The binder, a nanobody, covered a mostly helical face of arsenate reductase from Pseudomonadota. Small nonpolar side chains lay there among charged ones, bordered by strands and loops.

Target sequence: MLTIYHNPRCSKSRETLALTEAFAAQHGLELNVVDYQKTPLNRQQLAELHQVLQSEGAVSVTAMVRDNEDEFSALQLSNANDAQLLDALASHPKLLQRPIVRFNQRAAIGRPPELVKAILVAP

Starting binder sequence: QLQLQESGPGLVKPSETLSLTCTVSGGSVSNETDARSWIRQPPGKGLEWIGHIFASDFTIYNPSLENRVTISVDTSKNQFSLKLSSVTAADTAVYYCARIHYREETVKRTLYRGQGTLVTVSS

Predicted complex (target, then binder):
């Protein structure tokens, strides 16, 4: 299953979507495009996403969080632990770093977009 | 009203380079929210994407063609172009330039294409 957590207003998200679509078309795969602000991930889904993000090496939950959002300082997240960060992401979808591409049990953050190429390998 | 018009030779000899230009009118070739694209349709077959170029110059090519294809933008003429090297009869197709429009309010994208131009590869 191939999924991108996407923000249409973000240029890196649009570029990563195009790269992911090219891979999907090349391999006859269905691509699930999720606007994560309209269809948010729940706490369990975020914890699972963090687990699969570590397929390419250690990835902290802080890498999943946008630290330039108003909610970041309002919730005092600069010293938060992983559990608190995942809770905040579940309650405040705008905090989620994007784009994130998941392919089966692997995932990558597309910043820059080319980083997702490491997980977009033929099954 | 934004319009796309393909131009270039309709007949190309085998082993030579196919070269097409897309002229954009009624808008800017440099629109940040859009990708500029080339697509083709071989006789009796479906549409095949060739490549996309974004305002950032991030470029994605169809892997089956990437060793032979270059897409470029000339902002001074409000044009973008396609070069496909080492052509064979298999490259005979109707070629379309296109623009992918990313909407801010939805994950859906809209493809706007030109009228198309037939390019025949023949001795």
């Amino acid at each position: 299953m191939l999924t991108i957590y996407h923000n249409p207003r973000c240029s890196k998200s649009r570029e990563t979507l195009a790269l992911t679509e090219a891979f999907a078309a090349q391999h006859g795969l269905e691509l699930n495009v999720v606007d994560y602000q309209k269809t948010p991930l729940n706490r369990q889904q975020l914890a699972e996403l963090h687990q699969v993000l570590q397929s390419e090496g250690a990835v902290s939950v802080t890498a999943m969080v946008r630290d330039n959002e108003d909610e970041f300082s309002a919730l005092q997240l600069s010293n938060a632990n992983d559990a608190q960060l995942l809770d905040a992401l579940a309650s405040h979808p705008k905090l989620l770093q994007r784009p994130i591409v998941r392919f089966n049990q692997r995932a990558a953050i597309g910043r820059p977009p080319e980083l997702v190429k490491a997980i977009l390998v033929a099954p | 009203q934004l319009q796309l018009q393909e131009s270039g030779p309709g007949l190309v000899k085998p082993s030579e380079t196919l070269s097409l230009t897309c002229t954009v009118s009624g808008g800017s070739v440099s629109n940040e929210t859009d990708a500029r694209s080339w697509i083709r349709q071989p006789p009796g077959k479906g549409l095949e994407w060739i490549g996309h170029i974004f305002a950032s110059d991030f470029t994605i090519y169809n892997p089956s063609l990437e060793n032979r294809v270059t897409i470029s933008v000339d902002t001074s003429k409000n044009q973008f172009s396609l070069k496909l090297s080492s052509v064979t009869a298999a490259d005979t197709a109707v070629y379309y330039c296109a623009r992918i429009h990313y909407r801010e309010e939805t994950v859906k994208r809209t493809l706007y294409r030109g009228q198309g131009t037939l390019v025949t590869v023949s001795s």

All structures and binding outcomes here were predicted by computation, and none was measured in an assay. Numbering runs sequentially along each chain and follows no antibody scheme.

In the starting model, the binder's CDR2 lay across target Glu15, Ala18 and Leu19. CDR1 met target Arg14, while CDR3 reached target Arg9, Glu21 and the strand around Val33.

Candidate 1 changed binder Thr33 to Tyr in CDR1 and Tyr102 to Phe in CDR3. The threonine had only grazed target Arg14, against which Tyr102 rested. This candidate far outperformed the starting binder in predicted binding and became the baseline, with both mutations carried forward. Tyr33 lay against target Arg9 and Arg14, Phe102 kept the Arg14 contact, and binder Arg109 gained target Leu17. An aromatic ring offers arginines a broad surface, which may explain the gain, though neither mutation was tested alone.

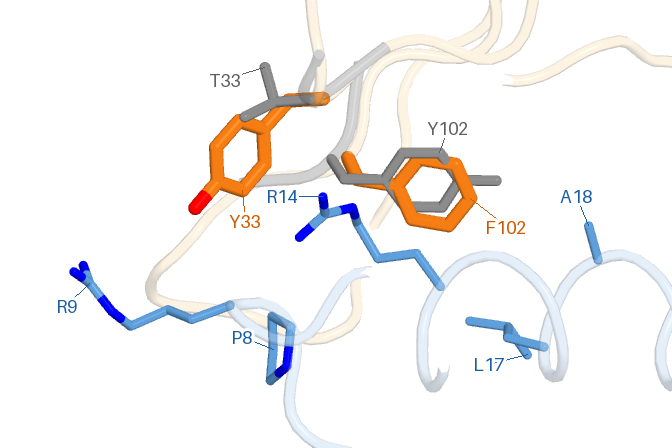
Thr33 to Tyr and Tyr102 to Phe near target Arg9 and Arg14, with old side chains gray, new ones orange and target residues blue. Throughout, dashed lines are the polar contacts of just the one model drawn; some don't hold up in repeat predictions, and the text doesn't count them.

Candidate 2 took Glu104 to Tyr and Val107 to Arg, both in CDR3. Glu104 had touched target Arg9, and Val107 had nestled against target His6, Val33 and Asp35. Predicted binding moved sharply downward, and the baseline stood. Tyr104 still touched Arg9, but Arg107 met target Leu17 and Val33, leaving His6 and Asp35. Binder Glu105 also lost its backbone hydrogen bond to target Lys38. A long, charged side chain may have fitted poorly in the valine's place.

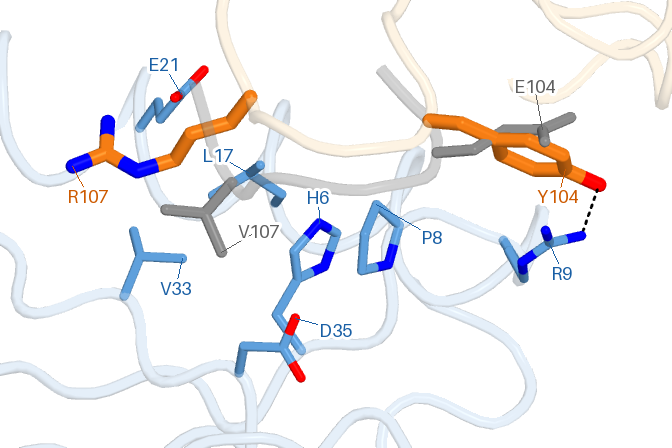
Glu104 to Tyr and Val107 to Arg, with target His6, Arg9, Leu17 and Val33.

Candidate 3 combined Glu32 to Asp in CDR1 with Phe102 to Tyr. Both old residues had engaged target Arg14, the first through a backbone hydrogen bond and the second by packing. The modelled complex was likely looser than the baseline's. Both contacts survived, but binder Phe54 left target Arg14 and binder Arg109 left target Leu17, while binder Phe58 gained target Leu19. A small shift in seating may have been responsible.

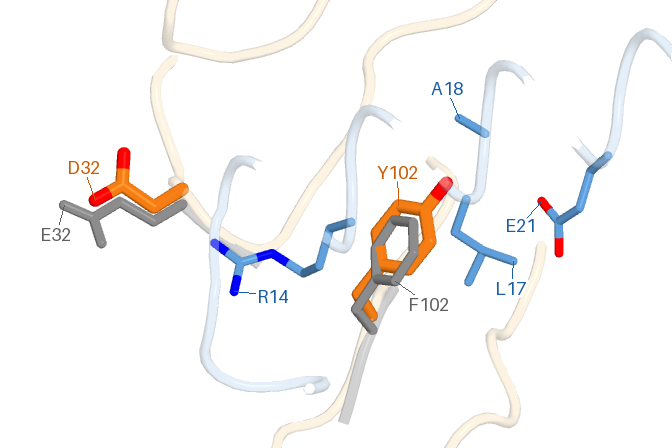
Glu32 to Asp and Phe102 to Tyr, with target Arg14 and Leu17.

Candidate 4 paired Ser56 to Asn in CDR2 with Phe102 to Tyr. Ser56 had hydrogen-bonded to target Glu15, and Phe102 had leaned on target Arg14. The pair underperformed the baseline in computed binding. The new residues kept those same interactions, so the contacts did not explain the decline.

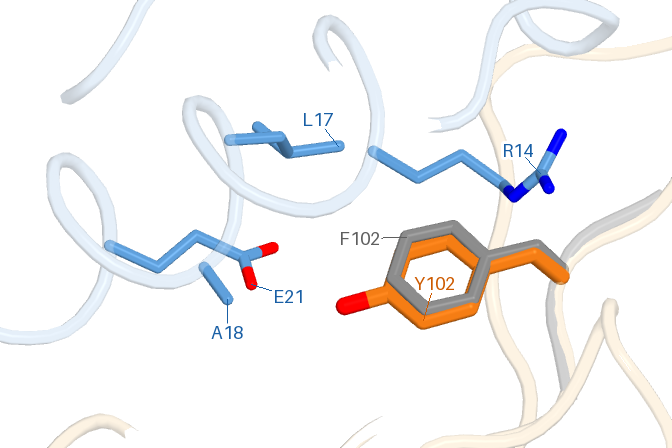
Phe102 to Tyr beside target Arg14, Leu17, Ala18 and Glu21.

Candidate 5 changed Phe54 to Lys and Ile60 to Arg in CDR2. Phe54 had covered target Arg14, Glu15 and Ala18, and Ile60 had covered target Ala18 and Leu19. Expected binding fell steeply from the baseline. No reliable bound arrangement emerged, so new contacts could not be read. Burying charged groups over the nonpolar middle of the helix was a plausible cost.

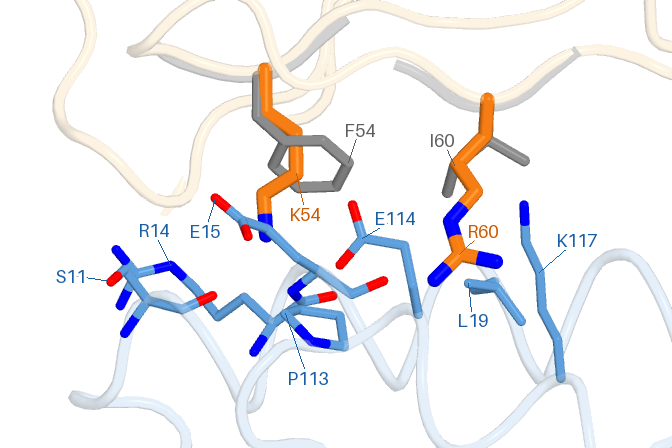
Phe54 to Lys and Ile60 to Arg, overlaid on the baseline pose near target Arg14, Glu15 and Leu19.

Candidate 6 carried Phe54 to Tyr and Val107 to Gln. The phenylalanine had sat on the target helix around Ala18, and the valine on the strands around target Val33. The complex was predicted to be far looser than the baseline's, and the binder could not be placed with confidence. Each mutation added a polar group to a packed site, where it may have lacked a hydrogen-bond partner.

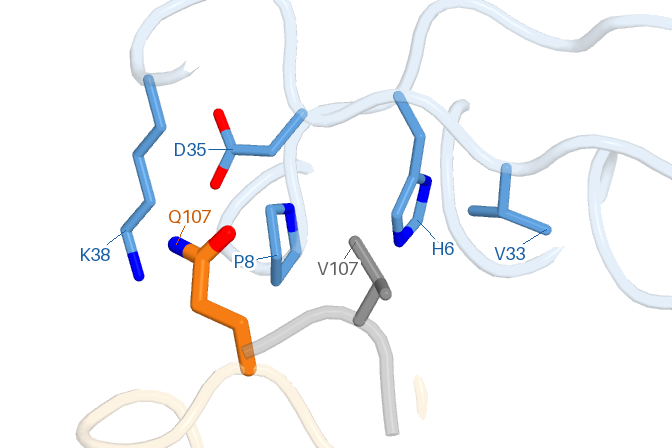
Val107 to Gln, overlaid on the baseline pose near target His6, Val33 and Asp35.

Candidate 7 joined Phe54 to Tyr with Phe102 to Gln. Both original rings had pressed against target Arg14. This binder fell far short of the baseline in predicted binding, and its position on the target was uncertain. The added hydroxyl, the missing ring or both could have disturbed the packing around that arginine.

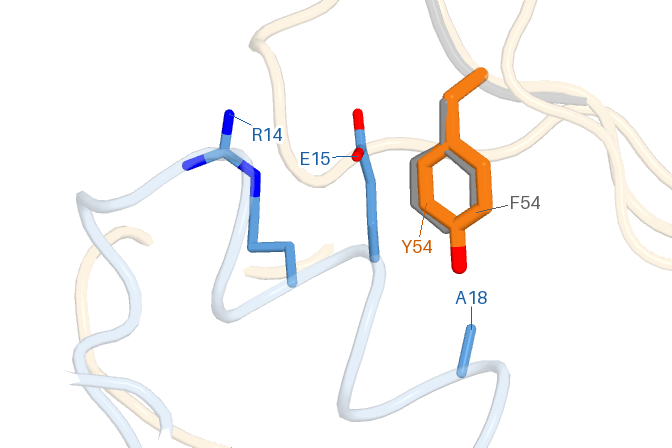
Phe54 to Tyr, overlaid on the baseline pose near target Arg14, Glu15 and Ala18.

Candidate 8 took Phe54 to Lys and Val107 to Phe. Phe54 had touched target Arg14, Glu15 and Ala18, and Val107 target His6, Val33 and Asp35. The direction of computed binding was strongly downward, with no trustworthy pose. Phenylalanine kept position 107 nonpolar but may have been too bulky. The lysine alone could also have accounted for the loss.

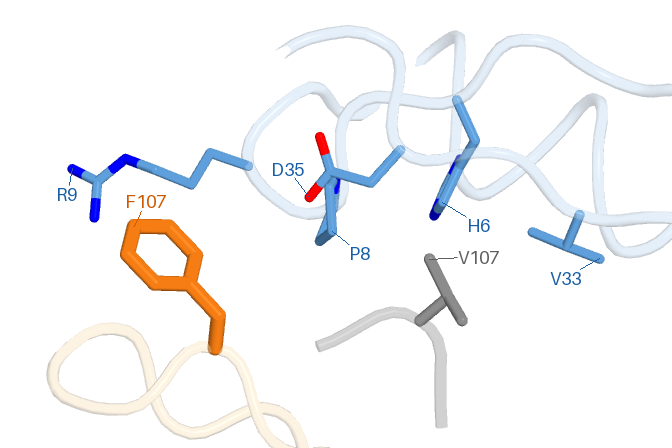
Val107 to Phe, overlaid on the baseline pose near target His6, Val33 and Asp35.

Candidate 9 changed Arg103 to Tyr and Glu104 to Asp in CDR3. Arg103 had just brushed target Pro8, and Glu104 had rested on target Arg9. The modelled complex was likely less tight than the baseline's. Tyr103 stayed at the fringe of Pro8, while Asp104 traded packing on Arg9 for a backbone hydrogen bond. Aspartate preserves the charge with less reach, which may have mattered here.

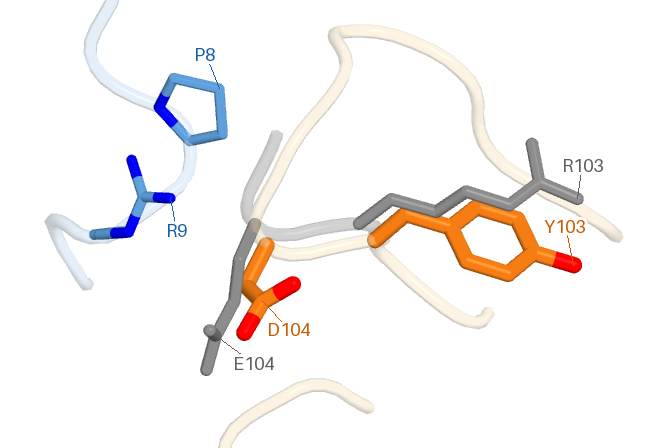
Arg103 to Tyr and Glu104 to Asp beside target Pro8 and Arg9.

Candidate 10 carried Glu32 to Thr and, in CDR3, Thr106 to Val. Glu32 had made a backbone hydrogen bond to target Arg14, and Thr106 had skimmed target Pro8 and Lys38. The candidate trailed the baseline in predicted binding. Thr32 kept the bond, and Val106 skimmed only Pro8. Binder Phe58 gained target Leu19, but binder Phe54 and Val107 lost target Arg14 and Asp35 respectively, suggesting an indirect cost to packing.

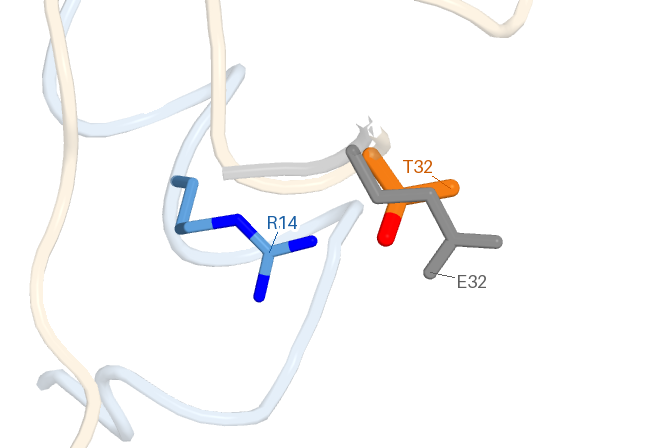
Glu32 to Thr beside target Arg14.

Candidate 11 combined Glu32 to Tyr with Phe58 to Lys in CDR2. Glu32 had its backbone bond to target Arg14, and Phe58 had spanned target Glu15, Pro113 and Glu114. Expected binding dropped far below the baseline. Tyr32 kept the bond, packed against Arg14 and hydrogen-bonded to the backbone of target Arg9. Lys58 kept Glu15 and formed a salt bridge with Glu114 but lost Pro113, while binder Glu66 paired with target Lys117. Exposed polar contacts compete with water, so these perhaps could not repay the loss of a ring against proline.

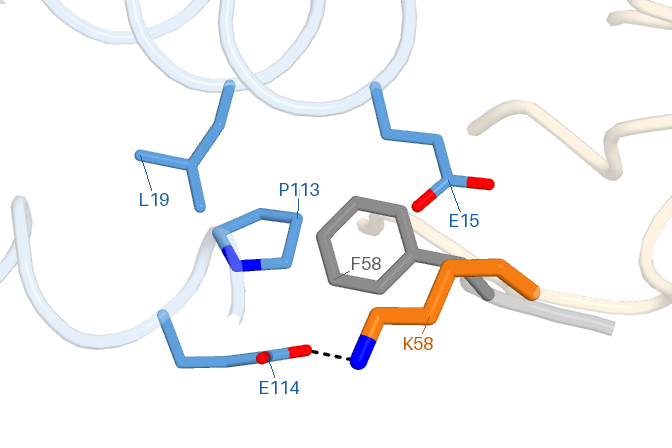
Phe58 to Lys among target Glu15, Leu19, Pro113 and Glu114.

Candidate 12 changed Phe54 to Gln and Val107 to Asn. The old side chains had covered the target's Ala18 and Val33 patches respectively. The complex was computed to be much looser than the baseline's, and no dependable pose was found. Amides are costly to strip of water, and probably made poor substitutes at one or both sites.

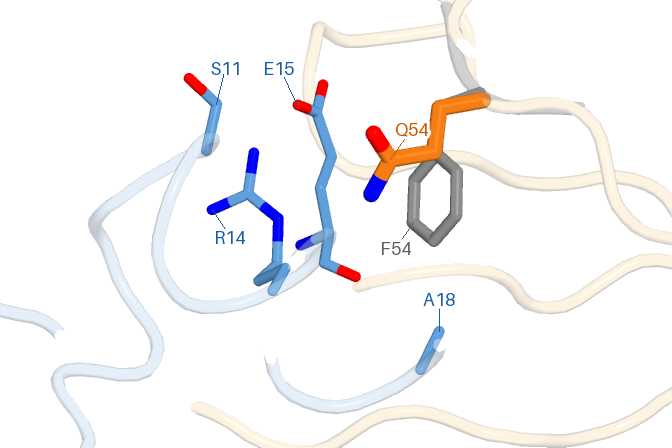
Phe54 to Gln, overlaid on the baseline pose near target Arg14, Glu15 and Ala18.

Candidate 13 took Val107 to Gln and Arg109 to Phe in CDR3. Val107 had lain on the target's strands, while Arg109 had touched target Leu17 and formed a salt bridge with target Glu21. This binder greatly underperformed the baseline in predicted binding. Its placement was unresolved, but phenylalanine cannot form that salt bridge, which may have compounded any cost of a polar residue at 107.

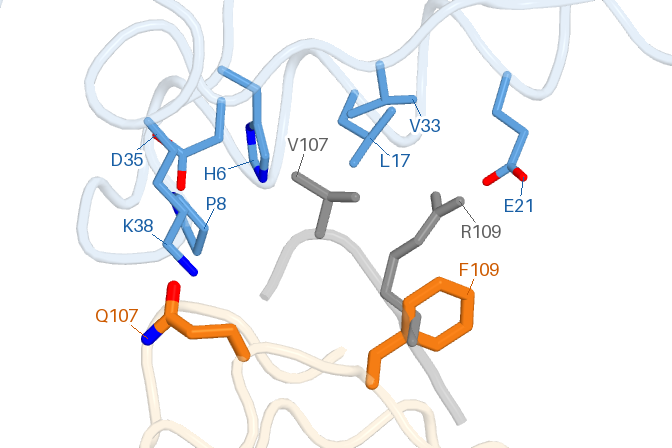
Val107 to Gln and Arg109 to Phe, overlaid on the baseline pose near target Leu17, Glu21 and Val33.

Candidate 14 paired Phe102 to Glu with Arg109 to Leu. Phe102 had contacted target Arg14, and Arg109 target Leu17 and Glu21. Computed binding went sharply down, and the model settled on no clear arrangement. Together the mutations made CDR3 more negative near Glu21, possibly replacing attraction with repulsion while also removing a ring.

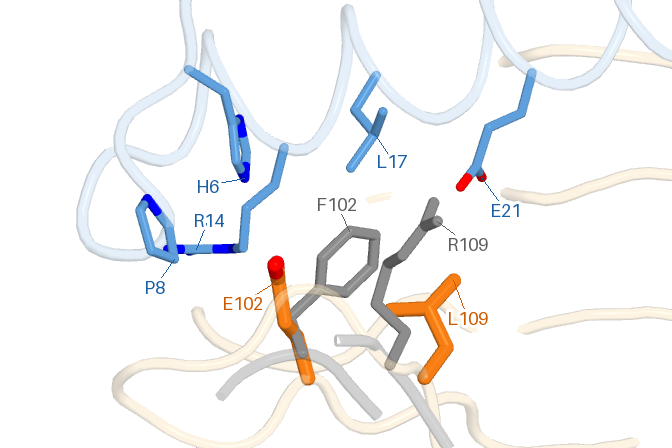
Phe102 to Glu and Arg109 to Leu, with target Arg14, Leu17 and Glu21.

Candidate 15 changed Ser56 to Val and Phe58 to Ile. Both old residues had met target Glu15, the serine by a hydrogen bond, and Phe58 had also reached target Pro113 and Glu114. The predicted complex was far looser than the baseline's, with contacts too uncertain to read. Valine has no hydroxyl and isoleucine no flat face, so nonpolar character alone seemed insufficient here.

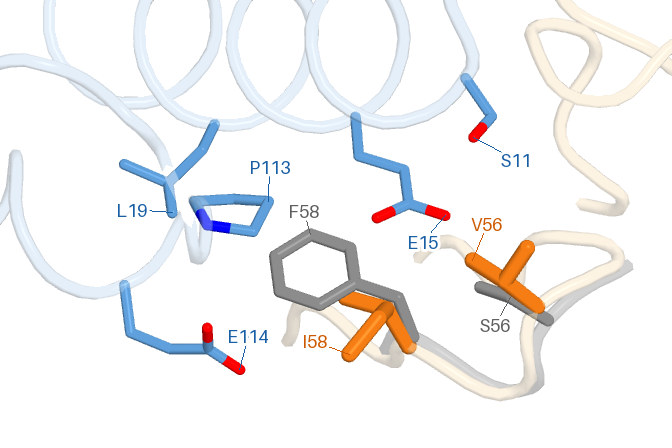
Ser56 to Val and Phe58 to Ile, overlaid on the baseline pose near target Glu15, Pro113 and Glu114.

Candidate 16 carried Ser56 to Asp and Phe102 to Ser. Ser56 had bonded to target Glu15, and Phe102 had lain against target Arg14. The candidate lagged far behind the baseline in expected binding and could not be reliably positioned. Aspartate may have repelled Glu15, and serine at 102 was probably too small to replace the ring.

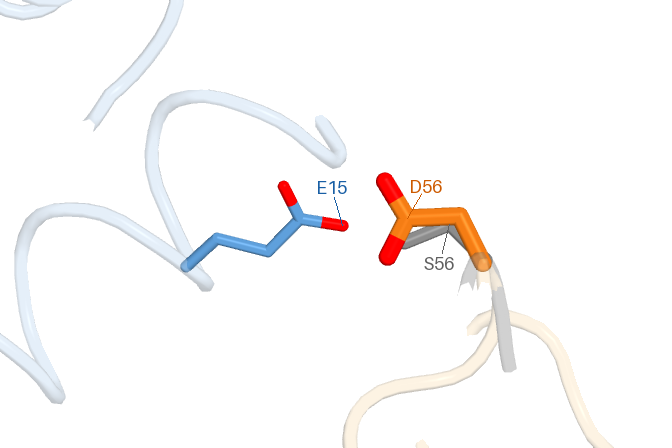
Ser56 to Asp, overlaid on the baseline pose near target Glu15.

Candidate 17 combined Phe102 to Tyr with Arg103 to Ser. Phe102 had rested on target Arg14, and Arg103 had scarcely reached target Pro8. Predicted binding moved upward, and both mutations entered the baseline. Tyr102 touched target Leu17 as well as Arg14, and Ser103 remained marginal to Pro8. Binder Glu104 and Val107 lost their packing against target Arg9 and His6 respectively. Because Tyr102 had also appeared in two declines, the gain may have depended on its partner. Removing a positive charge near the target's arginines was one possible reason.

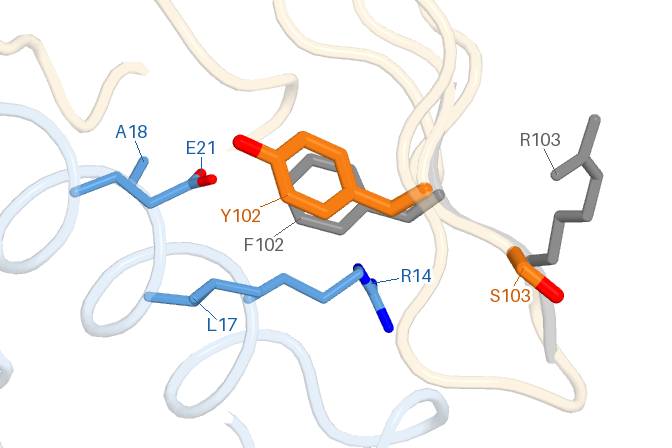
Phe102 to Tyr and Arg103 to Ser, with target Arg14 and Leu17.

Candidate 18 changed Tyr33 to Trp and Glu104 to Asp. Tyr33 had lain against target Arg9 and Arg14, and Glu104 had made a backbone hydrogen bond to Arg9. The modelled complex was likely much looser than the new baseline's. Both replacements kept those contacts. Binder Tyr102 lost target Leu17, while binder Val107 and Arg109 gained packing against target His6 and Glu21 respectively. These small shifts did not explain so large a decline.

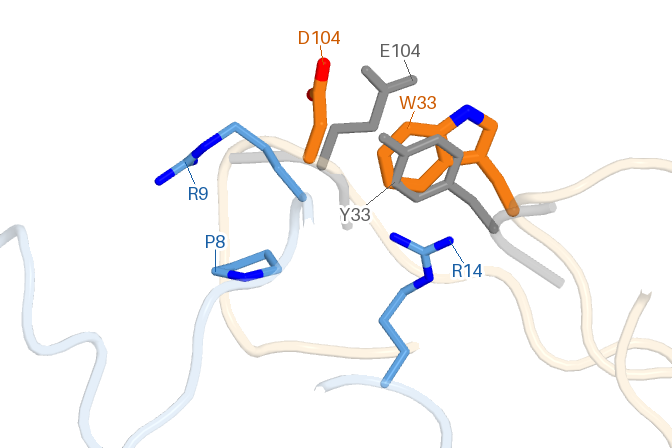
Tyr33 to Trp and Glu104 to Asp, with target Pro8, Arg9 and Arg14.

Candidate 17 was the best overall, with a confidently modelled interface and predicted binding far above the start. Position 102 had returned to tyrosine, leaving Thr33 to Tyr and Arg103 to Ser as the net mutations.

Final binder sequence: QLQLQESGPGLVKPSETLSLTCTVSGGSVSNEYDARSWIRQPPGKGLEWIGHIFASDFTIYNPSLENRVTISVDTSKNQFSLKLSSVTAADTAVYYCARIHYSEETVKRTLYRGQGTLVTVSS

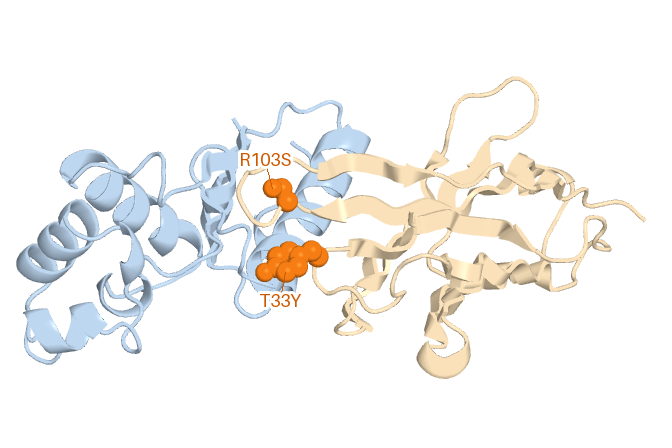
The whole final complex, with the target pale blue, the binder pale orange, and the changed side chains Tyr33 and Ser103 as orange spheres.

Since mutations always came in pairs, preferences at single positions remained inferences. The predictions favored aromatic rings around target Arg14: binder Tyr33, Phe54, and Tyr or Phe at 102. They favored nonpolar cover from Ile60 over target Ala18 and Leu19, from Phe58 against target Pro113, and from a compact Val107 on target Val33. Polar side chains suited sites with a matching partner, as with Ser56 at target Glu15 and Arg109 at target Glu21. The best model also had a small serine at 103 and kept glutamates at 32, 104 and 105, all involved in backbone hydrogen bonds, with Glu105 forming a salt bridge to target Arg9.

The predictions disfavored pairs that put polar or charged groups at binder positions 54, 58, 60 or 107, removed the ring at 102, or replaced Ser56 or Arg109. Even conservative changes, such as Trp at 33, Tyr at 54 or Asp at 32 or 104, appeared only in candidates with weaker predicted binding.